The surface this binder covers is mostly helical, with a hydrophobic patch beside a row of acidic side chains and a few loop residues at the edges. It belongs to a SiaC family regulatory phosphoprotein domain-containing protein from Bacteroidota.

Target sequence: MKSYSVNGTLVSPAVDFNIETRVLEISGYSRPENVRDFYFPLIQWLDDLNVFLVNNRSLNVSIEPFTFKFKFIYFNSSSAKFIYDIIIMLNNFQKDGFPMKIYWYYDADDDELREAGEELSDMANVPFFYVESKRE

The binder is an antibody Fv, numbered sequentially along each chain.

Starting design: VH: EVQLVQSGAEVKKPGSSVKVSCKASGGIFVLLILSWVRQAPGQGLEWMGGISLLLDSTNYAQKFQGRVTITADESTSTAYMELSSLRSEDTAVYYCARLRKKRNNIEILSWGQGTLVTVSS VL: NFMLTQPHSVSESPGKTVTISCTRSSGSIESNDVYWYQQRPGSAPTTVIYRNDKRASGVPDRFSGSIDSSSNSASLTISGLKTEDEADYYCQSTDSSSESLVFGGGTKLTVL

A model of the two together, with the target as the first chain:
């Protein structure tokens, strides 16, 4: 199982899914021209990770938690649908016995981004840790 | 802050249909749960139904099942409520409302300004 | 399916206290949170109490909400009544089985 990374652009997020550190991160702007082509590889990678963890459960690799960090600056409605699907998949990791901590980052001045996180968390019934960040 | 702006007043004949629009601004439209509440003159509030685009679902109050259709258009950030087979008792102010659904509870977070629909011959 | 019953009207003098009841017909009032809305004539409703007893932003602390399990009811209490409190008040809860909103019939508050 290999780590997965994608460089960010002006319209698509940076992705850094690191197996060794167990930190999975998506950041930046999400308004890709083809939202499905951007997100399907991420969803497939997460599915492959779940299959990998299930198949290696008997080897009892450490049950250290994975951390998933949502560090968006902005995302559009079509991205939100895929973001919701990712959240549901992360909850399924917990249901399968693989601890997953979900962090939602927002700028202190961005009430809309904070509210978007709360709506996604409430609709999915999945708790987030909220992290107020300062812009660099 | 999500703001809801509704279409203007309408006068309809019995047996016809009405379609009221609700344009949302602020927030991310697909994440909004939008619903409709009506109020006949001098009467109380009555929930009609709602839509969640994220969950791809609609929910209608039993009283209106079969007569009400709620839709939404992401490209214009607008929800619609269509009520068919209008009767004089459908004369009311129709409110668009944004909901928050959390566990076993539904909260109304904001209201549109209301649209008066008058059904008369 | 349940109903929420409110008195049709209440009236009281400025400076006094009123309590508006909201009685649930079946199932426990504790099963679902109760919300309270104020509606002035010609205007859309606005939230005054959410999640049983919490004041919405900008609502004076003379507004309070409570739950009474023994009478299976919620109450909105307004102390130190002012003429601007004259409005219609609605309670609302959730029917979990149908995922629908249930409103009380509304109470007209007159401040004389």
């Amino acid at each position: 199982m290999k780590s997965y990374s994608v460089n960010g652009t002006l319209v698509s997020p940076a992705v850094d899914f690191n197996i060794e550190t167990r930190v999975l991160e998506i950041s930046g702007y999400s308004r890709p021209e083809n939202v499905r082509d951007f997100y399907f590889p991420l969803i497939q990678w997460l599915d492959d990770l779940n299959v990998f963890l299930v198949n290696n459960r008997s080897l009892n690799v450490s049950i250290e938690p994975f951390t998933f960090k949502f560090k968006f600056i902005y995302f559009n409605s079509s991205s939100a649908k895929f973001i919701y699907d990712i959240i549901i998949m992360l909850n399924n990791f917990q249901k399968d016995g693989f601890p997953m901590k979900i962090y939602w980052y927002y700028d202190a001045d961005d009430d809309e981004l904070r509210e978007a996180g709360e709506e996604l968390s409430d609709m999915a019934n999945v708790p987030f840790f909220y992290v107020e960040s300062k812009r660099e | 802050e999500v703001q809801l702006v509704q279409s203007g007043a309408e006068v309809k004949k019995p047996g016809s249909s009405v379609k009221v629009s609700c344009k949302a601004s602020g927030g991310i439209f697909v994440l909004l749960i939008l619903s409709w509440v009506r109020q006949a003159p001098g009467q109380g509030l009555e929930w009609m139904g709602g839509i969640s685009l994220l969950l791809d679902s609609t929910n209608y109050a039993q009283k209106f099942q079969g007569r009400v259709t709620i839709t939404a258009d992401e490209s214009t950030s607008t929800a619609y409520m269509e009520l068919s087979s209008l009767r004089s008792e459908d004369t009311a102010v129709y409110y668009c409302a944004r909901l928050r659904k959390k566990r076993n509870n539904i909260e109304i977070l904001s209201w549109g300004q209301g649209t008066l629909v008058t059904v008369s011959s | 399916n349940f109903m929420l019953t409110q008195p049709h009207s209440v009236s009281e003098s400025p400076g006094k206290t009123v309590t508006i009841s909201c009685t649930r017909s079946s199932g426990s009032i504790e099963s679902n949170d109760v919300y309270w809305y104020q509606q002035r004539p010609g205007s859309a409703p606005t939230t005054v109490i959410y999640r049983n007893d919490k004041r919405a932003s900008g609502v004076p602390d003379r507004f309070s909400g409570s739950i009474d399990s023994s009478s299976n009811s919620a109450s909105l209490t307004i102390s130190g009544l002012k003429t601007e409190d004259e409005a219609d008040y609605y309670c609302q809860s959730t029917d979990s089985s149908s995922e629908s909103l249930v409103f009380g019939g509304g109470t007209k508050l007159t401040v004389l």

Every structure and binding outcome here is computed, and none is measured. At the start, heavy-chain I28, V30, L31, I33, L54 and L55 cover target F75, S77, K81, Y84, A116, L120 and M123. Heavy-chain R98 and R100 pair with target E119, and heavy-chain K102 with target D122. This is our first working design.

Does heavy-chain L54F reduce the binder's predicted affinity for the target?

Result: Yes, sharply. The CDR-H2 leucine sits against target K81, Y84 and M123. Phenylalanine keeps these neighbours and adds target A80, but despite some gains elsewhere, heavy-chain I33, L55 and E74 lose their contacts with target M123, Y84 and K81, respectively. The ring seems too bulky to fit without disturbing its surroundings, and leucine stays.

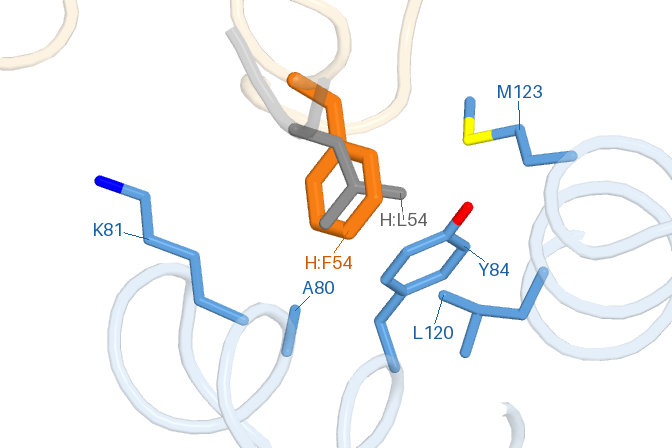
Heavy-chain L54F beside target A80, K81, Y84, L120 and M123, with the old side chain gray, the new one orange and target residues blue. Each close-up shows one of several predicted models, with close polar atoms joined by dashes; the text counts only contacts that most of the models share.

Is predicted binding better after heavy-chain L34I, K102P and R103K, or not?

Result: Better, yes, and this becomes the working design. In CDR-H3, proline gives up the salt bridge to target D122, while the new lysine just brushes target N125. Position 34, in CDR-H1, makes no lasting contact either way. Elsewhere, heavy-chain G27 gains a backbone hydrogen bond to target E112. Proline may stiffen the loop helpfully, but no single substitution can take the credit.

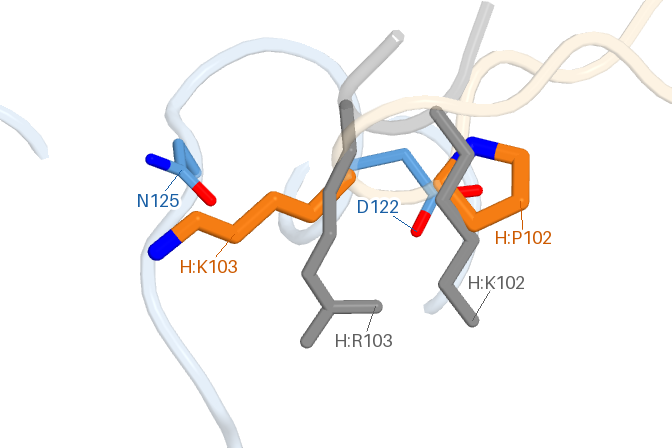
Heavy-chain K102P and R103K with target D122 and N125.

Claim: a design with heavy-chain L32V, S52R and L54P binds about as well as the working design. True or false?

Result: False; it is predicted to bind far worse and is dropped. Heavy-chain L32 and S52 only graze target E119 and M123, whereas heavy-chain L54 is well seated. The variant cannot be placed reliably, so we have no new contacts to read. Lost leucine packing and crowding by arginine are both plausible causes.

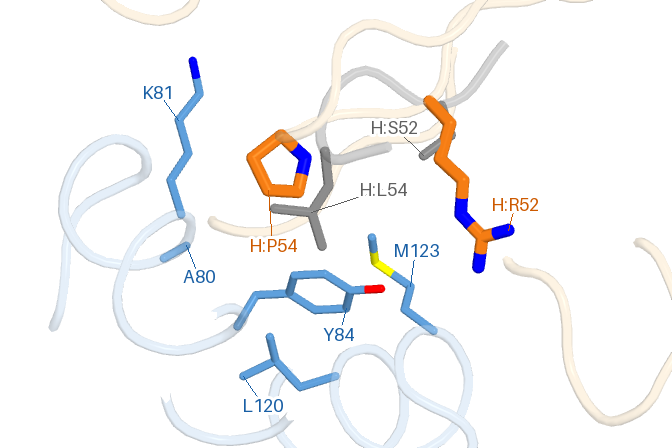
Heavy-chain L54P and S52R with target A80, K81, Y84, L120 and M123.

Could heavy-chain I28M boost affinity for the target?

Result: Yes, it is predicted to. Isoleucine in CDR-H1 rests on target F75, and methionine reaches target N76 as well. A longer, unbranched side chain probably follows this loop more closely. The substitution joins the working design.

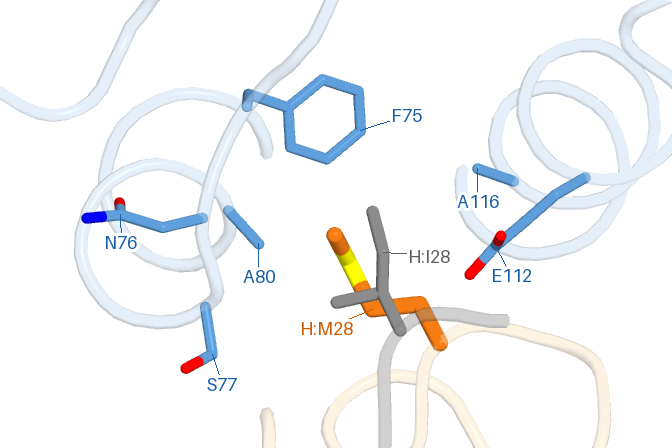
Heavy-chain I28M with target F75, N76, S77, A80, E112 and A116.

True or false: heavy-chain K101T strengthens binding.

Result: False; predicted binding is essentially unchanged. The CDR-H3 lysine only skims target D122, and threonine skims target D122 and M123. With no salt bridge to lose, the charge appears dispensable. The working design stays as it is.

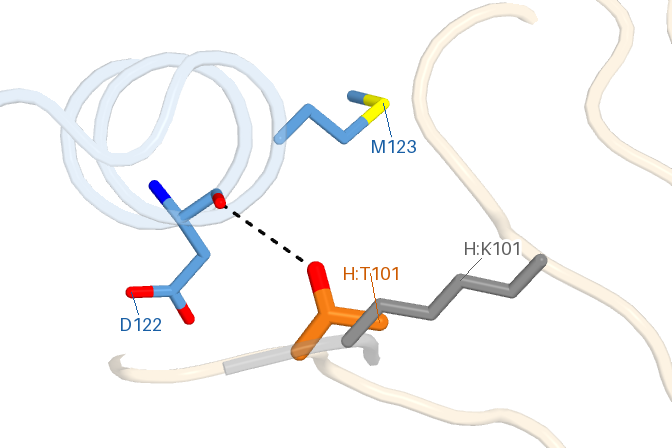
Heavy-chain K101T with target D122 and M123.

Do heavy-chain V30I, K101T and N104L together reduce predicted affinity?

Result: No, they raise it, and all three are carried forward. Isoleucine in CDR-H1 lies against target S77, as valine does. In CDR-H3, threonine now hydrogen-bonds to the backbone of target D122, and leucine meets target N125, which asparagine does not. Since K101T alone is neutral, the gain presumably needs at least one of its companions.

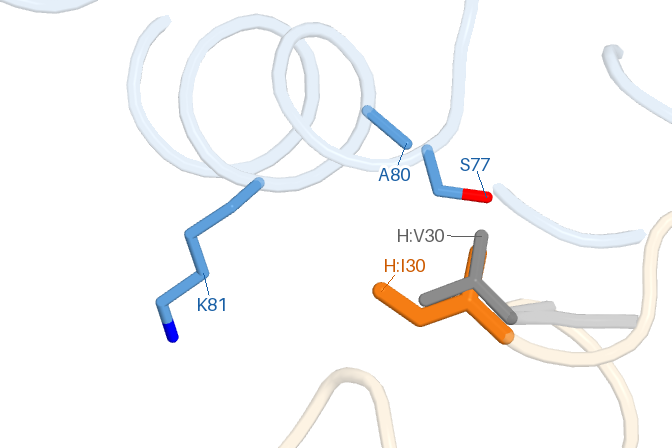
Heavy-chain V30I with target S77, A80 and K81.

Is binding better after heavy-chain L31F, L54F and L99D, or not?

Result: Not. It is predicted to be much worse, and none is kept. Heavy-chain L31 nestles among target A116, E119 and L120, while heavy-chain L99 lightly touches target E119. The variant has no dependable bound structure. L54F already hurts alone in an earlier design; a second ring may add crowding, and aspartate may repel the acidic helix.

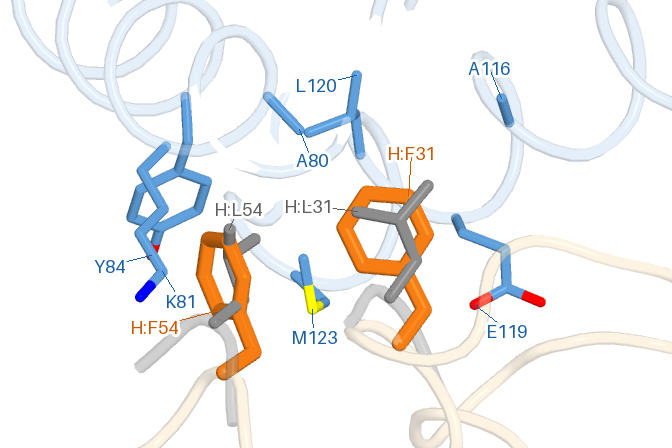
Heavy-chain L31F and L54F with target A80, K81, Y84, A116, E119, L120 and M123.

Claim: the light-chain A56P variant and the working design bind about equally. True or false?

Result: True, they are predicted to bind about equally. Neither alanine nor proline at this CDR-L2 position engages the target, which fits the lack of change. The substitution is not adopted.

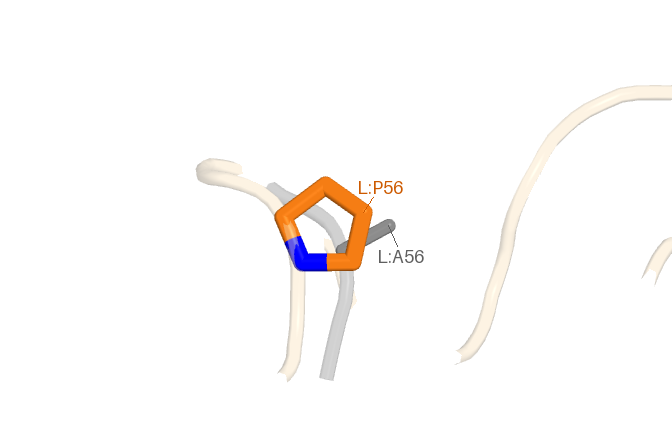
Light-chain A56P, with no target residue near enough to draw.

Could heavy-chain L53P and L109Q, with light-chain D33W, boost affinity?

Result: Yes, modelled binding improves, and this becomes the working design. These positions lie in CDR-H2, CDR-H3 and CDR-L1, and none holds a target contact before or after. Nearby, heavy-chain L31 gains packing against target M123 while heavy-chain L55 loses it. An indirect effect on loop shape is possible, but the contacts do not explain the gain.

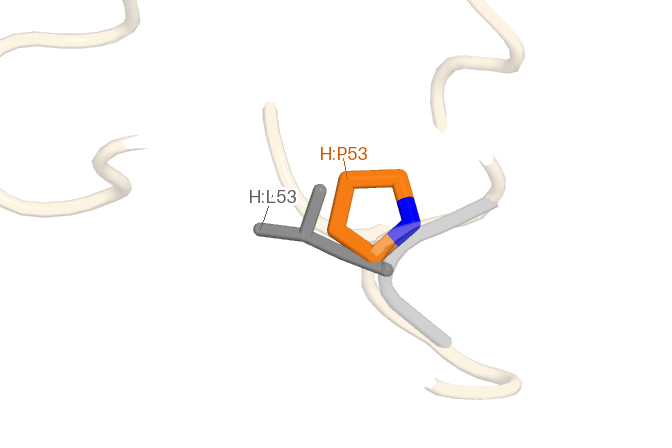
Heavy-chain L53P, with no target residue near enough to draw.

True or false: heavy-chain R98H, R100Y and P102R strengthen binding.

Result: False; predicted binding gets far weaker, so the working design stands. In it, heavy-chain R98 forms a salt bridge with target E119, and heavy-chain R100 with target E118 and D122. Histidine offers just a hydrogen bond to target E119, and tyrosine leans against the same residue. The new arginine does pair with target D122, but heavy-chain T101 and L104 lose their contacts. The relocated charge apparently cannot replace the original arrangement.

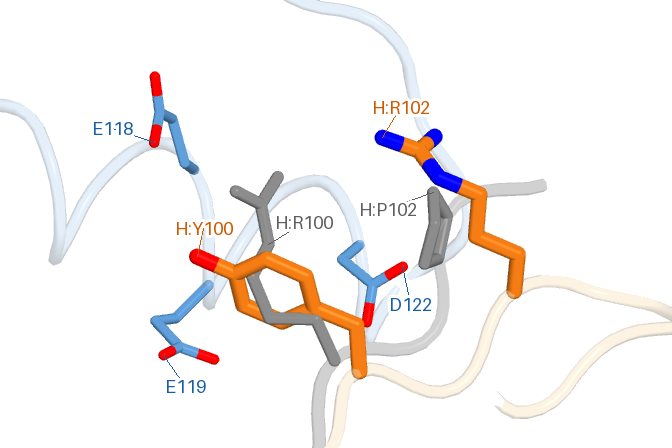
Heavy-chain R100Y and P102R with target E118, E119 and D122.

Do heavy-chain L31D, L32I and R98K reduce predicted affinity?

Result: Yes, greatly, and they are discarded. Heavy-chain L31 lies among target A116, E119, L120 and M123, with heavy-chain L32 grazing target E119 and heavy-chain R98 pairing with it. No trustworthy complex emerges for the variant. Burying aspartate in a hydrophobic patch beside a glutamate is a likely penalty, though lysine may also lack arginine's reach.

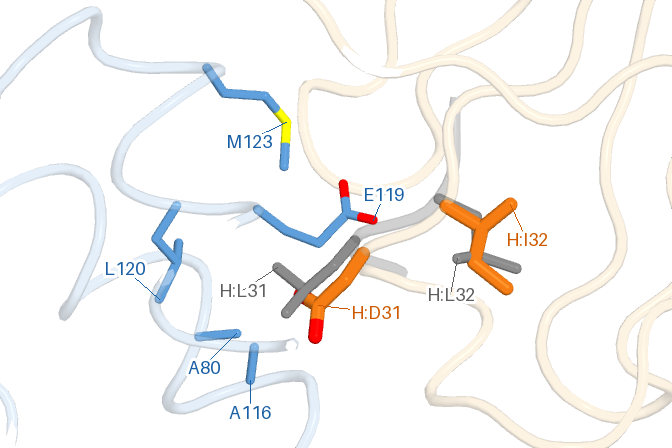
Heavy-chain L31D and L32I, laid onto the earlier design's pose, with target A80, A116, E119, L120 and M123.

Is predicted binding better after heavy-chain L32H, or not?

Result: Not better; it is about the same. Histidine turns leucine's glancing contact with target E119 into a hydrogen bond, and heavy-chain R98 gains a salt bridge to target E115. These polar contacts may only repay the cost of displacing water. Leucine stays.

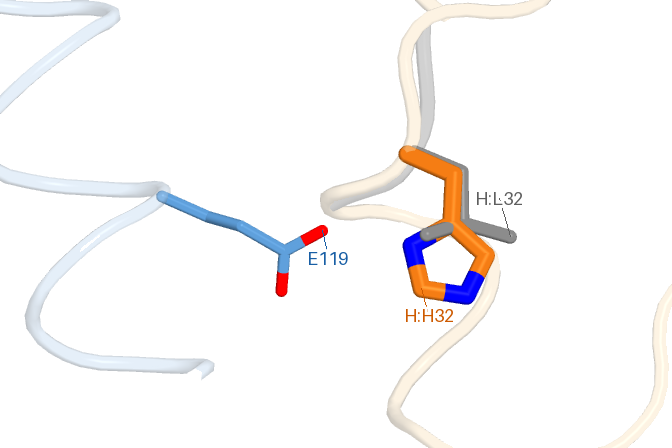
Heavy-chain L32H with target E119.

Claim: a design with heavy-chain K103N and L104G and light-chain E99N binds about as well as the working design. True or false?

Result: True, computed binding is level, and the working design is retained. Lysine and asparagine both merely brush target N125, glycine gives up most of leucine's contact with it, and the CDR-L3 position stays off the target. Packing at this edge seems to matter little.

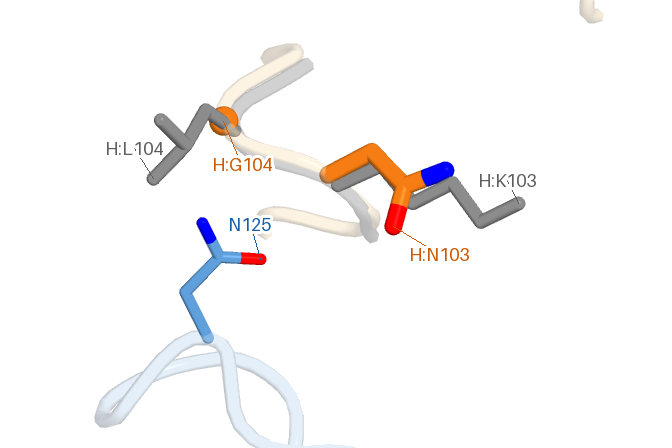
Heavy-chain L104G and K103N with target N125.

Could heavy-chain I30P, S52G and R98P boost affinity?

Result: No, they are expected to reduce it severely and are left behind. I30P keeps contact with target S77 but loses K81, S52G loses a faint touch on target M123, and R98P removes the salt bridge to target E119. Heavy-chain L31 and I33 also come away from target M123. Both the missing charge and loop distortion by proline could contribute.

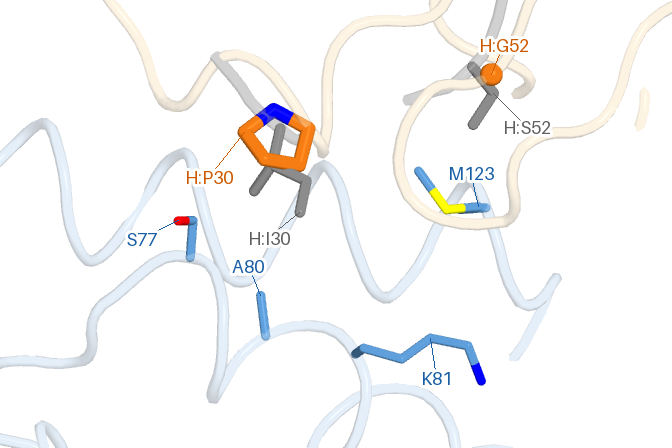
Heavy-chain I30P and S52G with target S77, A80, K81 and M123.

True or false: heavy-chain L99V, with light-chain E30G and E99N, strengthens binding.

Result: False; predicted binding hardly moves, and none is kept. These CDR-H3, CDR-L1 and CDR-L3 positions have no stable target contact in either design. Removing negative charges away from the interface appears to offer little, even against an acidic site.

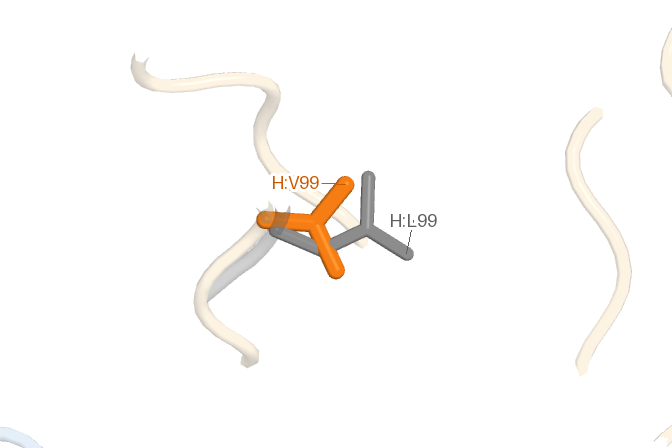
Heavy-chain L99V, with no target residue near enough to draw.

The best design overall, predicted to bind far better than the start, carries heavy-chain I28M, V30I, L34I, L53P, K101T, K102P, R103K, N104L and L109Q, plus light-chain D33W. Its interface is modelled with confidence.

Final design: VH: EVQLVQSGAEVKKPGSSVKVSCKASGGMFILLIISWVRQAPGQGLEWMGGISPLLDSTNYAQKFQGRVTITADESTSTAYMELSSLRSEDTAVYYCARLRTPKLNIEIQSWGQGTLVTVSS VL: NFMLTQPHSVSESPGKTVTISCTRSSGSIESNWVYWYQQRPGSAPTTVIYRNDKRASGVPDRFSGSIDSSSNSASLTISGLKTEDEADYYCQSTDSSSESLVFGGGTKLTVL

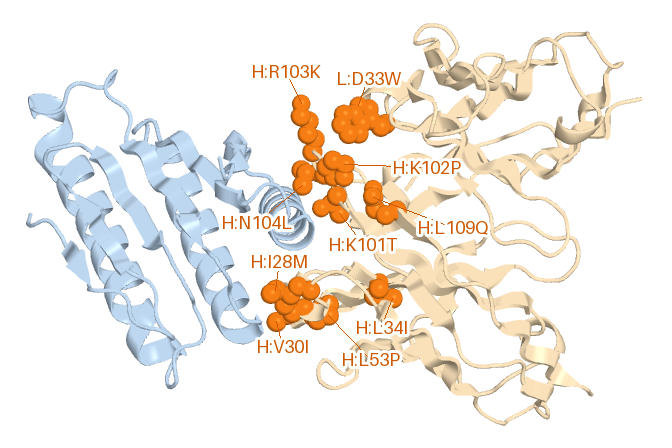
The final complex, with the target pale blue, the binder pale orange and side chains that differ from the start as orange spheres.

So what does this target want? The predictions favor an interface carried by the heavy chain, with aliphatic side chains on the hydrophobic patch. That means leucine at heavy-chain 31 against target A116, L120 and M123, and leucine at heavy-chain 54 against target A80, K81, Y84 and M123, supported by heavy-chain I30, I33 and L55. Methionine at heavy-chain 28, reaching target F75 and N76, is the one gain traced to a single substitution.

For target E118, E119 and D122, the predictions favor arginines at heavy-chain 98 and 100, with heavy-chain T101 and P102 alongside, although neither arginine is tested alone. Heavy-chain 32, 103 and 104 appear more tolerant.

The clearest thing to avoid is phenylalanine at heavy-chain 54. On the weaker evidence of combined substitutions, the predictions also disfavor a ring or an acid at heavy-chain 31, proline at heavy-chain 30, 54 or 98, and giving up the arginines that face the acidic helix.